The binder, an antibody Fv, covers a patch on the ENTH domain of Epsin-1 from Schizosaccharomyces pombe. The patch comprises a loop bearing an aspartate and a tryptophan, the start of the following helix, and a neighbouring helical face rich in aromatic side chains.

Target sequence: NFSKGYTDTQIKVRNATTNDSWGPSGTAMAEIAELTYDQNEMLEVMDIIDRRLNDKGKNWRHVFKSLSLLEYCLHNGSENVVRWAKDNIYIITTLREFVYVDDNGHDQGQNVRTKAKEITSLLEDEHALKEAR

Starting design: VH: EVQLVQSGAEVKKPGESLKISCKGSGYSITYTNVGWVRQMPGKGLEWMGMIDIYLNMFYYSEKFKVQVTISADKSISTAYLQWSSLKASDTAMYYCARTSLDDPYSLSYWGQGTLVTVSS VL: DIVMTQTPLSLSVTPGQPASISCRSSQSLLHSNGKTYLHWYLQKPGQSPQLLIYEASNRASGVPDRFSGSGSGTDFTLKISRVEAEDVGVYYCMQSLDAPSTFGQGTKVEIK

The two are predicted to dock like this:
Amino acid sequence: NFSKGYTDTQIKVRNATTNDSWGPSGTAMAEIAELTYDQNEMLEVMDIIDRRLNDKGKNWRHVFKSLSLLEYCLHNGSENVVRWAKDNIYIITTLREFVYVDDNGHDQGQNVRTKAKEITSLLEDEHALKEAR
Amino acid sequence: EVQLVQSGAEVKKPGESLKISCKGSGYSITYTNVGWVRQMPGKGLEWMGMIDIYLNMFYYSEKFKVQVTISADKSISTAYLQWSSLKASDTAMYYCARTSLDDPYSLSYWGQGTLVTVSS
Amino acid sequence: DIVMTQTPLSLSVTPGQPASISCRSSQSLLHSNGKTYLHWYLQKPGQSPQLLIYEASNRASGVPDRFSGSGSGTDFTLKISRVEAEDVGVYYCMQSLDAPSTFGQGTKVEIK
Repeated sequence: NFSKGYTDTQIKVRNATTNDSWGPSGTAMAEIAELTYDQNEMLEVMDIIDRRLNDKGKNWRHVFKSLSLLEYCLHNGSENVVRWAKDNIYIITTLREFVYVDDNGHDQGQNVRTKAKEITSLLEDEHALKEAR
Repeated sequence: EVQLVQSGAEVKKPGESLKISCKGSGYSITYTNVGWVRQMPGKGLEWMGMIDIYLNMFYYSEKFKVQVTISADKSISTAYLQWSSLKASDTAMYYCARTSLDDPYSLSYWGQGTLVTVSS
Repeated sequence: DIVMTQTPLSLSVTPGQPASISCRSSQSLLHSNGKTYLHWYLQKPGQSPQLLIYEASNRASGVPDRFSGSGSGTDFTLKISRVEAEDVGVYYCMQSLDAPSTFGQGTKVEIK
């Protein structure tokens, strides 16, 4: 891992899912969604999303922003993203129980849990997903 | 063309509630941040807070955190700033401003301002 | 919170002469992505603020090239190469590196 850099697509996803206070731009998310229409690029996108969905509590923003980006791509990206999400739904459903309380006592895990619940509901309702797309 | 149109001037008494609005046109505000800036008479600009509408994340300056509520209704491209109990010291001009689709960090578009006067 | 300090707070300029406004932040505004999140705004009398310079040195659309921004880290400068009557107003720097964003106190520019 130390001997290998990230591809341009992987960098874009990483930049959209940082620990920054602010979220990604609409343009950044649209660019990533467009990349999902190429099979090889889509796999690079999902690789980073998958890794960041598995991050630890202090990196809750990585998890939250990756869920939010996944949701964007479920609406605006390739149908292959939908297939990936359904095949990997257990990662998302597990995040409905995500817990992190920061040093100030704020429950930051609530952001993650709420988003995971919304995405799970979207994926389990084929009609709603088709209507949203 | 992006425009932010704020609700009209308000004259209120201490203790009253108030909700002012900021309606966007040109495109949906869903993927932008909308912030609120206070300018007291004769004073400078104060950043009050911001909403990231897509993420449903709220950012408040500590000074304003318990004094106001920021919200949005993306179905009508409108953001809101709300007080439950106004004080005379809330007399000020209030601007909304939003980021561009390309840059969530700078306030690129500004409303015309809403003058709020609170007097007994 | 990042504190933004502007100097001078007031500036009186003869038309056609240059003007320079300084802004200092309490910590570096350089992000790990290489960008510097320092912006300049102008509020003309009776008007809403308008963006002049974003990310330290980039002019916003429609801003004349007599306006330029420079600086890095914690020290920033806005220069007007030749002040015109329409440049009168209050200039603010603002950081957006961290929430909450913060403005400087403002620098009032007048024609004498």

All structures and binding outcomes described here are computed predictions, and none has been measured. Binder residues carry the prefix H: (heavy chain) or L: (light chain), and target residues have no prefix. Numbering is sequential along each chain.

In the starting model, H:W47, H:M50, H:Y59, H:Y105 and L:A99 surround W22 of the target loop, while L:H31 hydrogen-bonds to D20. CDR-H3 meets S25, G26 and T27, and H:Y31, H:Y54, H:L55 and H:M57 cover the helical face.

## Trial 1

H:D102S, in CDR-H3, leaves predicted binding about the same. The aspartate hydrogen-bonds to T27, whereas serine only grazes S25 and T27, which suggests that this bond contributes little. The starting design is retained.

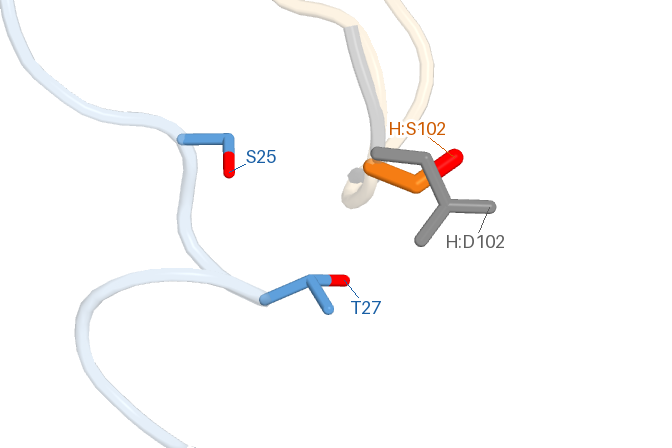
H:D102S near S25 and T27, with the old side chain gray, the new one orange and target residues blue. Here and below, any dashes link polar atoms that lie close in one sampled model; the text goes by what most predictions agree on, which may be fewer bonds.

## Trial 2

The predicted effect of H:P104T is neutral. This CDR-H3 proline rests against S25, and threonine makes no lasting target contact. H:L101 and H:D103 engage S25 instead, and H:Y54 gains a hydrogen bond to E71, possibly compensating. Proline stays.

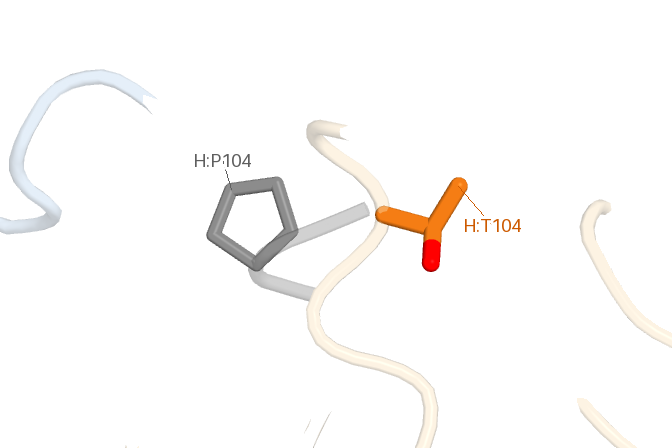
H:P104T, with the old binder overlaid on the new pose and no target residue close enough to draw.

## Trial 3

H:L55Q/H:M57S/L:A99Y is expected to be a much weaker binder. In CDR-H2, glutamine still reaches F64, but the short serine gives up methionine's packing against W60 and F64. The CDR-L3 tyrosine lies against S21 rather than W22, which also loses H:W47 and H:M50. Poorer burial of the target's aromatic rings is a plausible cause.

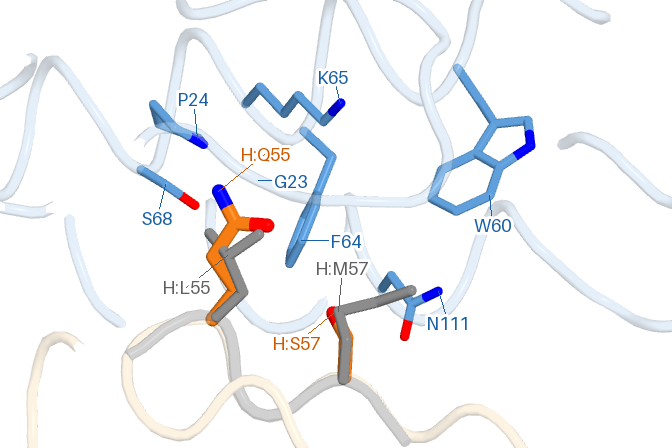
H:L55Q/H:M57S with target residues including W60, F64 and S68.

## Trial 4

For H:L101T/H:D102H/H:P104S, all in CDR-H3, the predicted effect is strongly negative. The loop keeps backbone hydrogen bonds to T27, but loses its main-chain pairing with G26 and T27 and the proline contact with S25. Since H:D102 and H:P104 each tolerate another substitution, the lost pairing is a reasonable suspect, though it is not isolated.

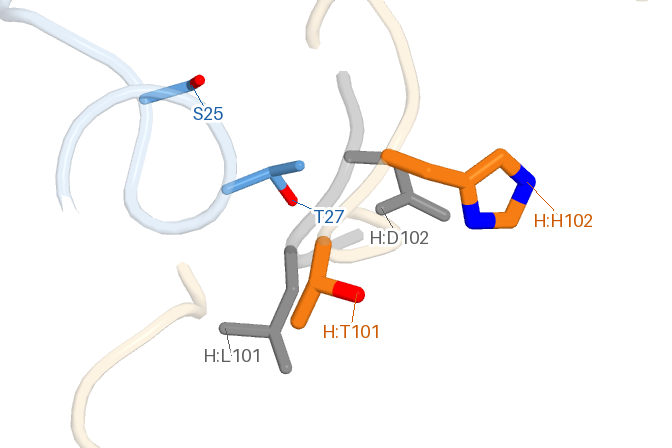
H:L101T/H:D102H beside S25 and T27.

## Trial 5

With H:N33W, the design is expected to be a far weaker binder. The CDR-H1 asparagine only brushes W22, while tryptophan presses against W22 and G23. The pose shifts, pulling H:Y31 off M29 and Y72, and H:Y54 off M29. There appears to be too little room for an indole here.

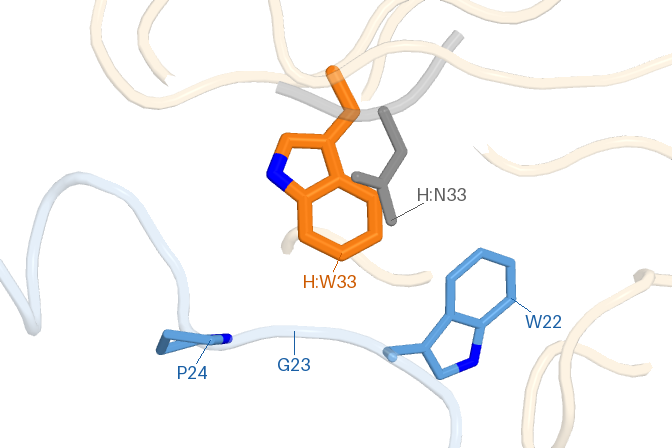
H:N33W beside W22, G23 and P24.

## Trial 6

H:L55T has a large negative predicted effect. Threonine still contacts F64, but H:Y31 loses M29, and new hydrogen bonds to E71 and S25 do not rescue the design. Leucine's longer, wholly nonpolar side chain probably suits the F64 ring better than a short, polar, β-branched one.

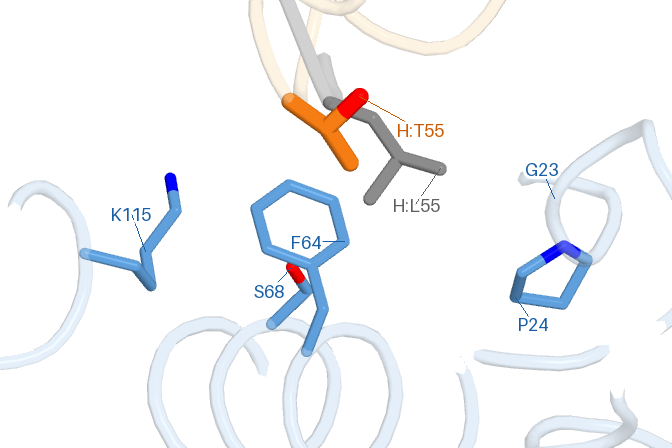
H:L55T with target residues including P24, F64 and S68.

## Trial 7

A much weaker binder is expected from H:L55W/H:D102Q/H:P104L. The original residues contact F64, T27 and S25, respectively, but the variant cannot be placed reliably on the target. Crowding by tryptophan is conceivable, although there are no dependable contacts to support it.

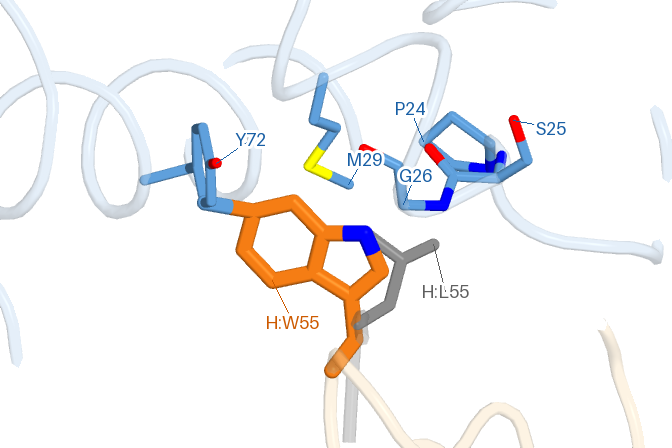
H:L55W near P24, M29 and Y72, with the old binder overlaid on the new pose.

## Trial 8

The predicted effect of H:I29L/H:T32D/L:H31N is strongly negative. Neither CDR-H1 position contacts the target steadily, before or after. In CDR-L1, asparagine keeps the hydrogen bond to D20 but lacks the histidine ring's packing. H:Y31 also loses M29 and H:Y54 loses S68, so a disturbance of CDR-H1 may be spreading to these tyrosines.

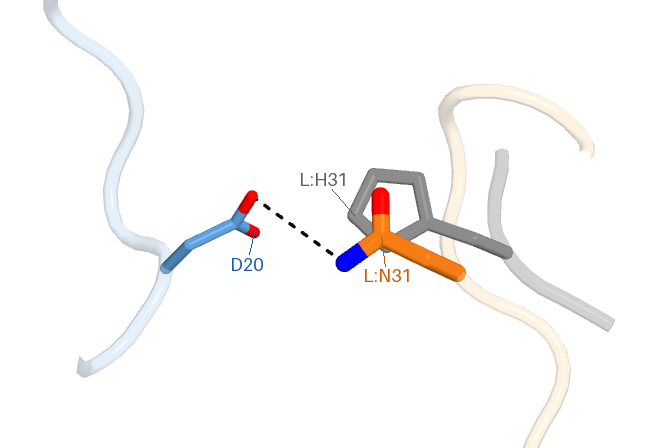
L:H31N beside D20.

## Trial 9

H:L55E/H:D103N/H:Y105R is expected to be a far weaker binder. The CDR-H3 arginine keeps tyrosine's contact with W22 and adds a salt bridge to D20, while H:N103, like the aspartate, only grazes S25. Glutamate puts a charge against F64 in place of leucine, and the cost of desolvating it may outweigh any gain.

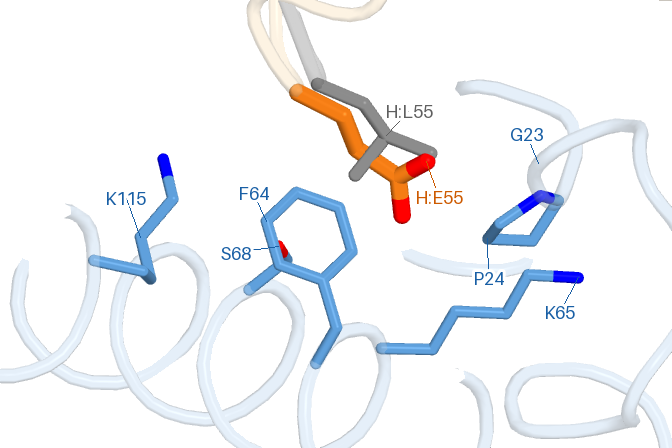
H:L55E with target residues including F64, K65 and S68.

## Trial 10

For H:L101Y, the predicted effect is negative. Tyrosine adds packing against G26 and T27 and still hydrogen-bonds to both, but leucine's main-chain pairing with them disappears. That pairing is also lost with threonine in trial 4, suggesting that backbone fit matters more here than added surface. The starting design remains the best design so far.

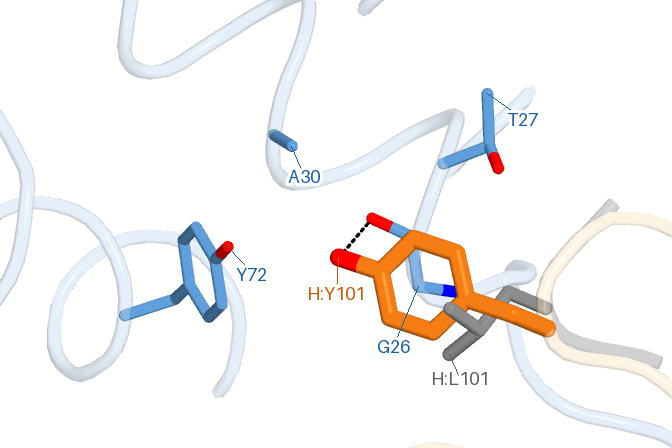
H:L101Y with G26, T27, A30 and Y72.

## Trial 11

H:I29L/H:T99S/H:Y105R is expected to be a stronger binder and becomes the best design so far. The first two positions have no steady target contact in either form. Arginine again lies against W22 and pairs with D20, although W22 loses H:W47 and its hydrogen bond to L:S96.

The salt bridge is the likeliest source of the gain, since arginine offers both a broad surface for the indole and a charge for the carboxylate, but it is not tested alone. On this reading, the setback in trial 9 comes from the accompanying mutations.

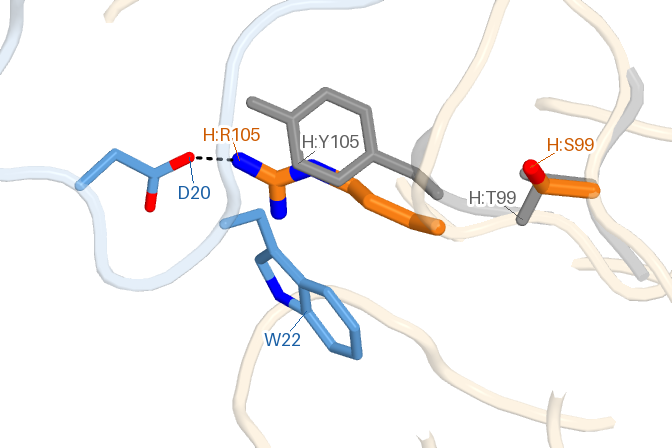
H:T99S/H:Y105R with D20 and W22.

## Trial 12

Predicted binding is essentially unchanged by L:N33D. Neither residue at this CDR-L1 position holds a target contact. Elsewhere, H:W47 regains W22 and hydrogen bonds form to E71 and T27, while H:M57 loses W60. The design from trial 11 stands.

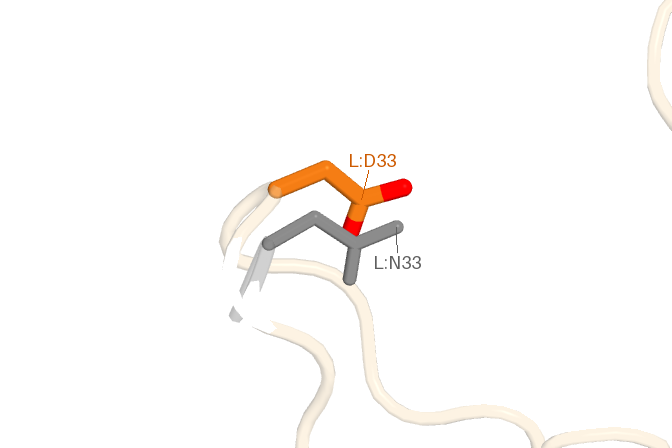
L:N33D, with no target residue close enough to draw.

## Trial 13

The predicted effect of H:S28E/H:S106P/L:N33D is positive, and all three mutations are carried forward. None of these positions engages the target steadily, before or after, so direct contacts do not explain the gain. W22 acquires a hydrogen bond from the H:P104 backbone and packing from L:S96, while losing H:Y59. The new proline may stiffen CDR-H3 in a suitable shape, but its contribution is not isolated.

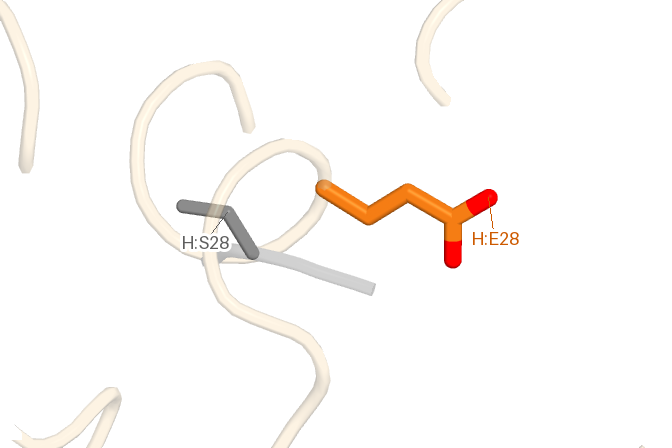
H:S28E, with no target residue near enough to show.

## Trial 14

H:S100G/H:D103N/L:P100R has a neutral predicted effect and is not adopted. H:N103 skims S25 as aspartate does, and the other two positions stay out of steady contact. W22 trades its hydrogen bond with H:P104 for one with L:S96, and some packing against S21 and S25 is lost at no apparent net cost.

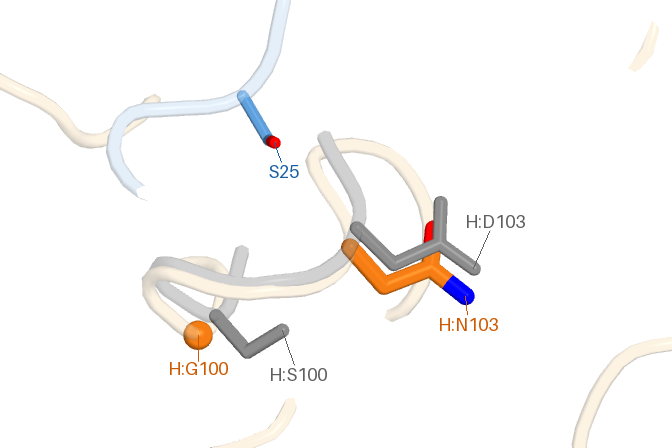
H:S100G/H:D103N near S25.

## Trial 15

With H:D52S/H:L55Q/H:R105W, a much weaker binder is expected. The mutations replace an aspartate at the edge of G23, the leucine on F64 and the arginine spanning D20 and W22. No reliable pose emerges, so the cause is uncertain, although tryptophan cannot form the salt bridge and glutamine makes a hydrophobic position polar.

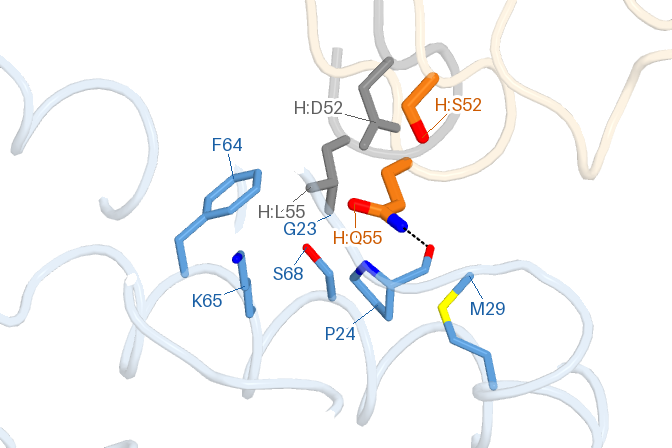
H:D52S/H:L55Q with target residues including G23, M29 and F64.

## Trial 16

H:D103N alone has a slightly positive predicted effect and is kept. Both side chains only brush S25, so the contacts do not explain the difference. Removing a negative charge from the loop that approaches D20 may help a little.

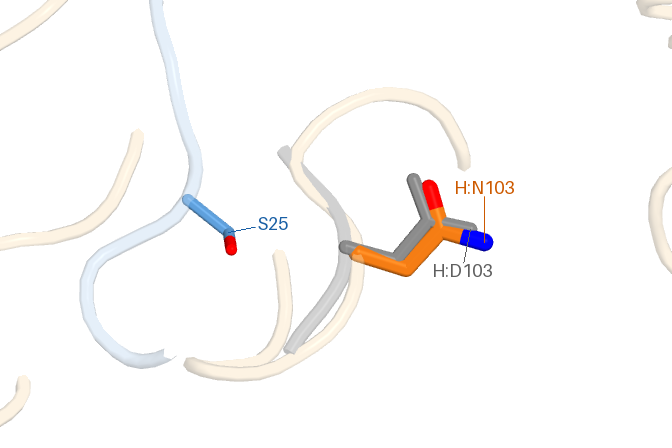
H:D103N beside S25.

## Trial 17

H:Y31W/H:Y54N/H:L55D is expected to be a far weaker binder. Tryptophan keeps Y72 but loses M29. Asparagine forfeits H:Y54's packing against M29, S68 and Y72, along with its hydrogen bonds to the backbone of the last two. Aspartate stays on F64, leaves K65, and gains a hydrogen bond to S68 and a salt bridge to K115. These polar contacts apparently cannot replace the lost hydrophobic cover.

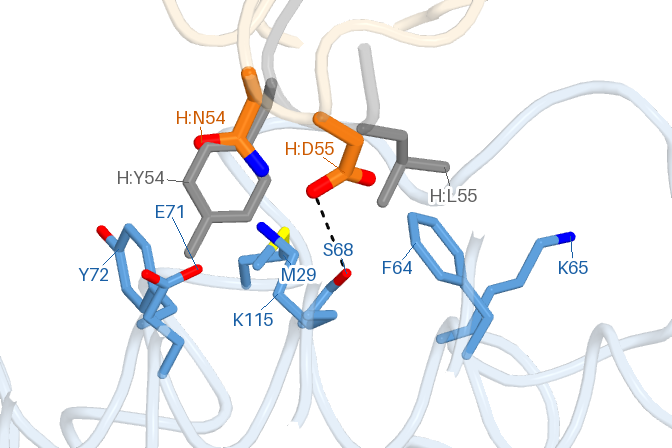
H:Y54N/H:L55D with target residues including M29, F64, S68, Y72 and K115.

## Final design

The best design overall comes from trial 16 and carries H:S28E/H:I29L/H:T99S/H:D103N/H:Y105R/H:S106P/L:N33D. It is expected to be a much stronger binder than the starting design, and its interface is modelled with confidence.

Final sequence: VH: EVQLVQSGAEVKKPGESLKISCKGSGYELTYTNVGWVRQMPGKGLEWMGMIDIYLNMFYYSEKFKVQVTISADKSISTAYLQWSSLKASDTAMYYCARSSLDNPRPLSYWGQGTLVTVSS VL: DIVMTQTPLSLSVTPGQPASISCRSSQSLLHSDGKTYLHWYLQKPGQSPQLLIYEASNRASGVPDRFSGSGSGTDFTLKISRVEAEDVGVYYCMQSLDAPSTFGQGTKVEIK

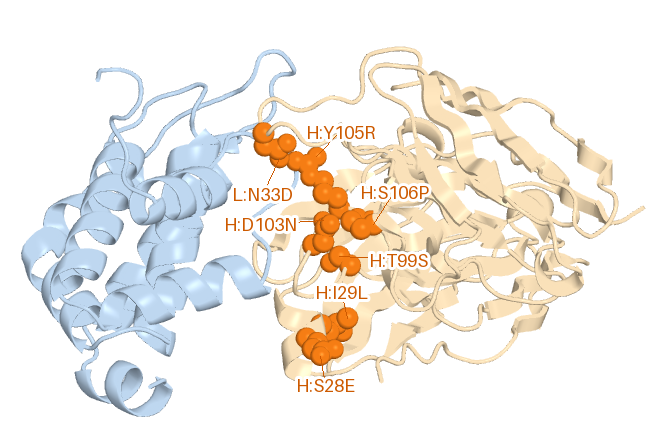
The final complex, with the target pale blue, the binder pale orange and side chains that differ from the start as orange spheres.

## What the target favors

On the helical face, the predictions favor aromatic and nonpolar side chains: H:Y31 and H:Y54 against M29 and Y72, H:L55 on F64, and H:M57 on W60 and F64. Every variant that replaces H:L55 is predicted to be much weaker, although only threonine is tested alone. Loss of the contact between H:Y31 and M29 is a recurring warning sign.

At the target loop, the favored arrangement surrounds W22 and engages D20 through H:R105 and L:H31. At the start of the next helix, H:L101 appears to support main-chain pairing with G26 and T27, while H:102 to H:104 tolerate the small polar replacements tried singly. The predictions argue against bulky rings at H:33 or H:101, and against trading hydrophobic packing near F64 for polar contacts, even when these include a salt bridge.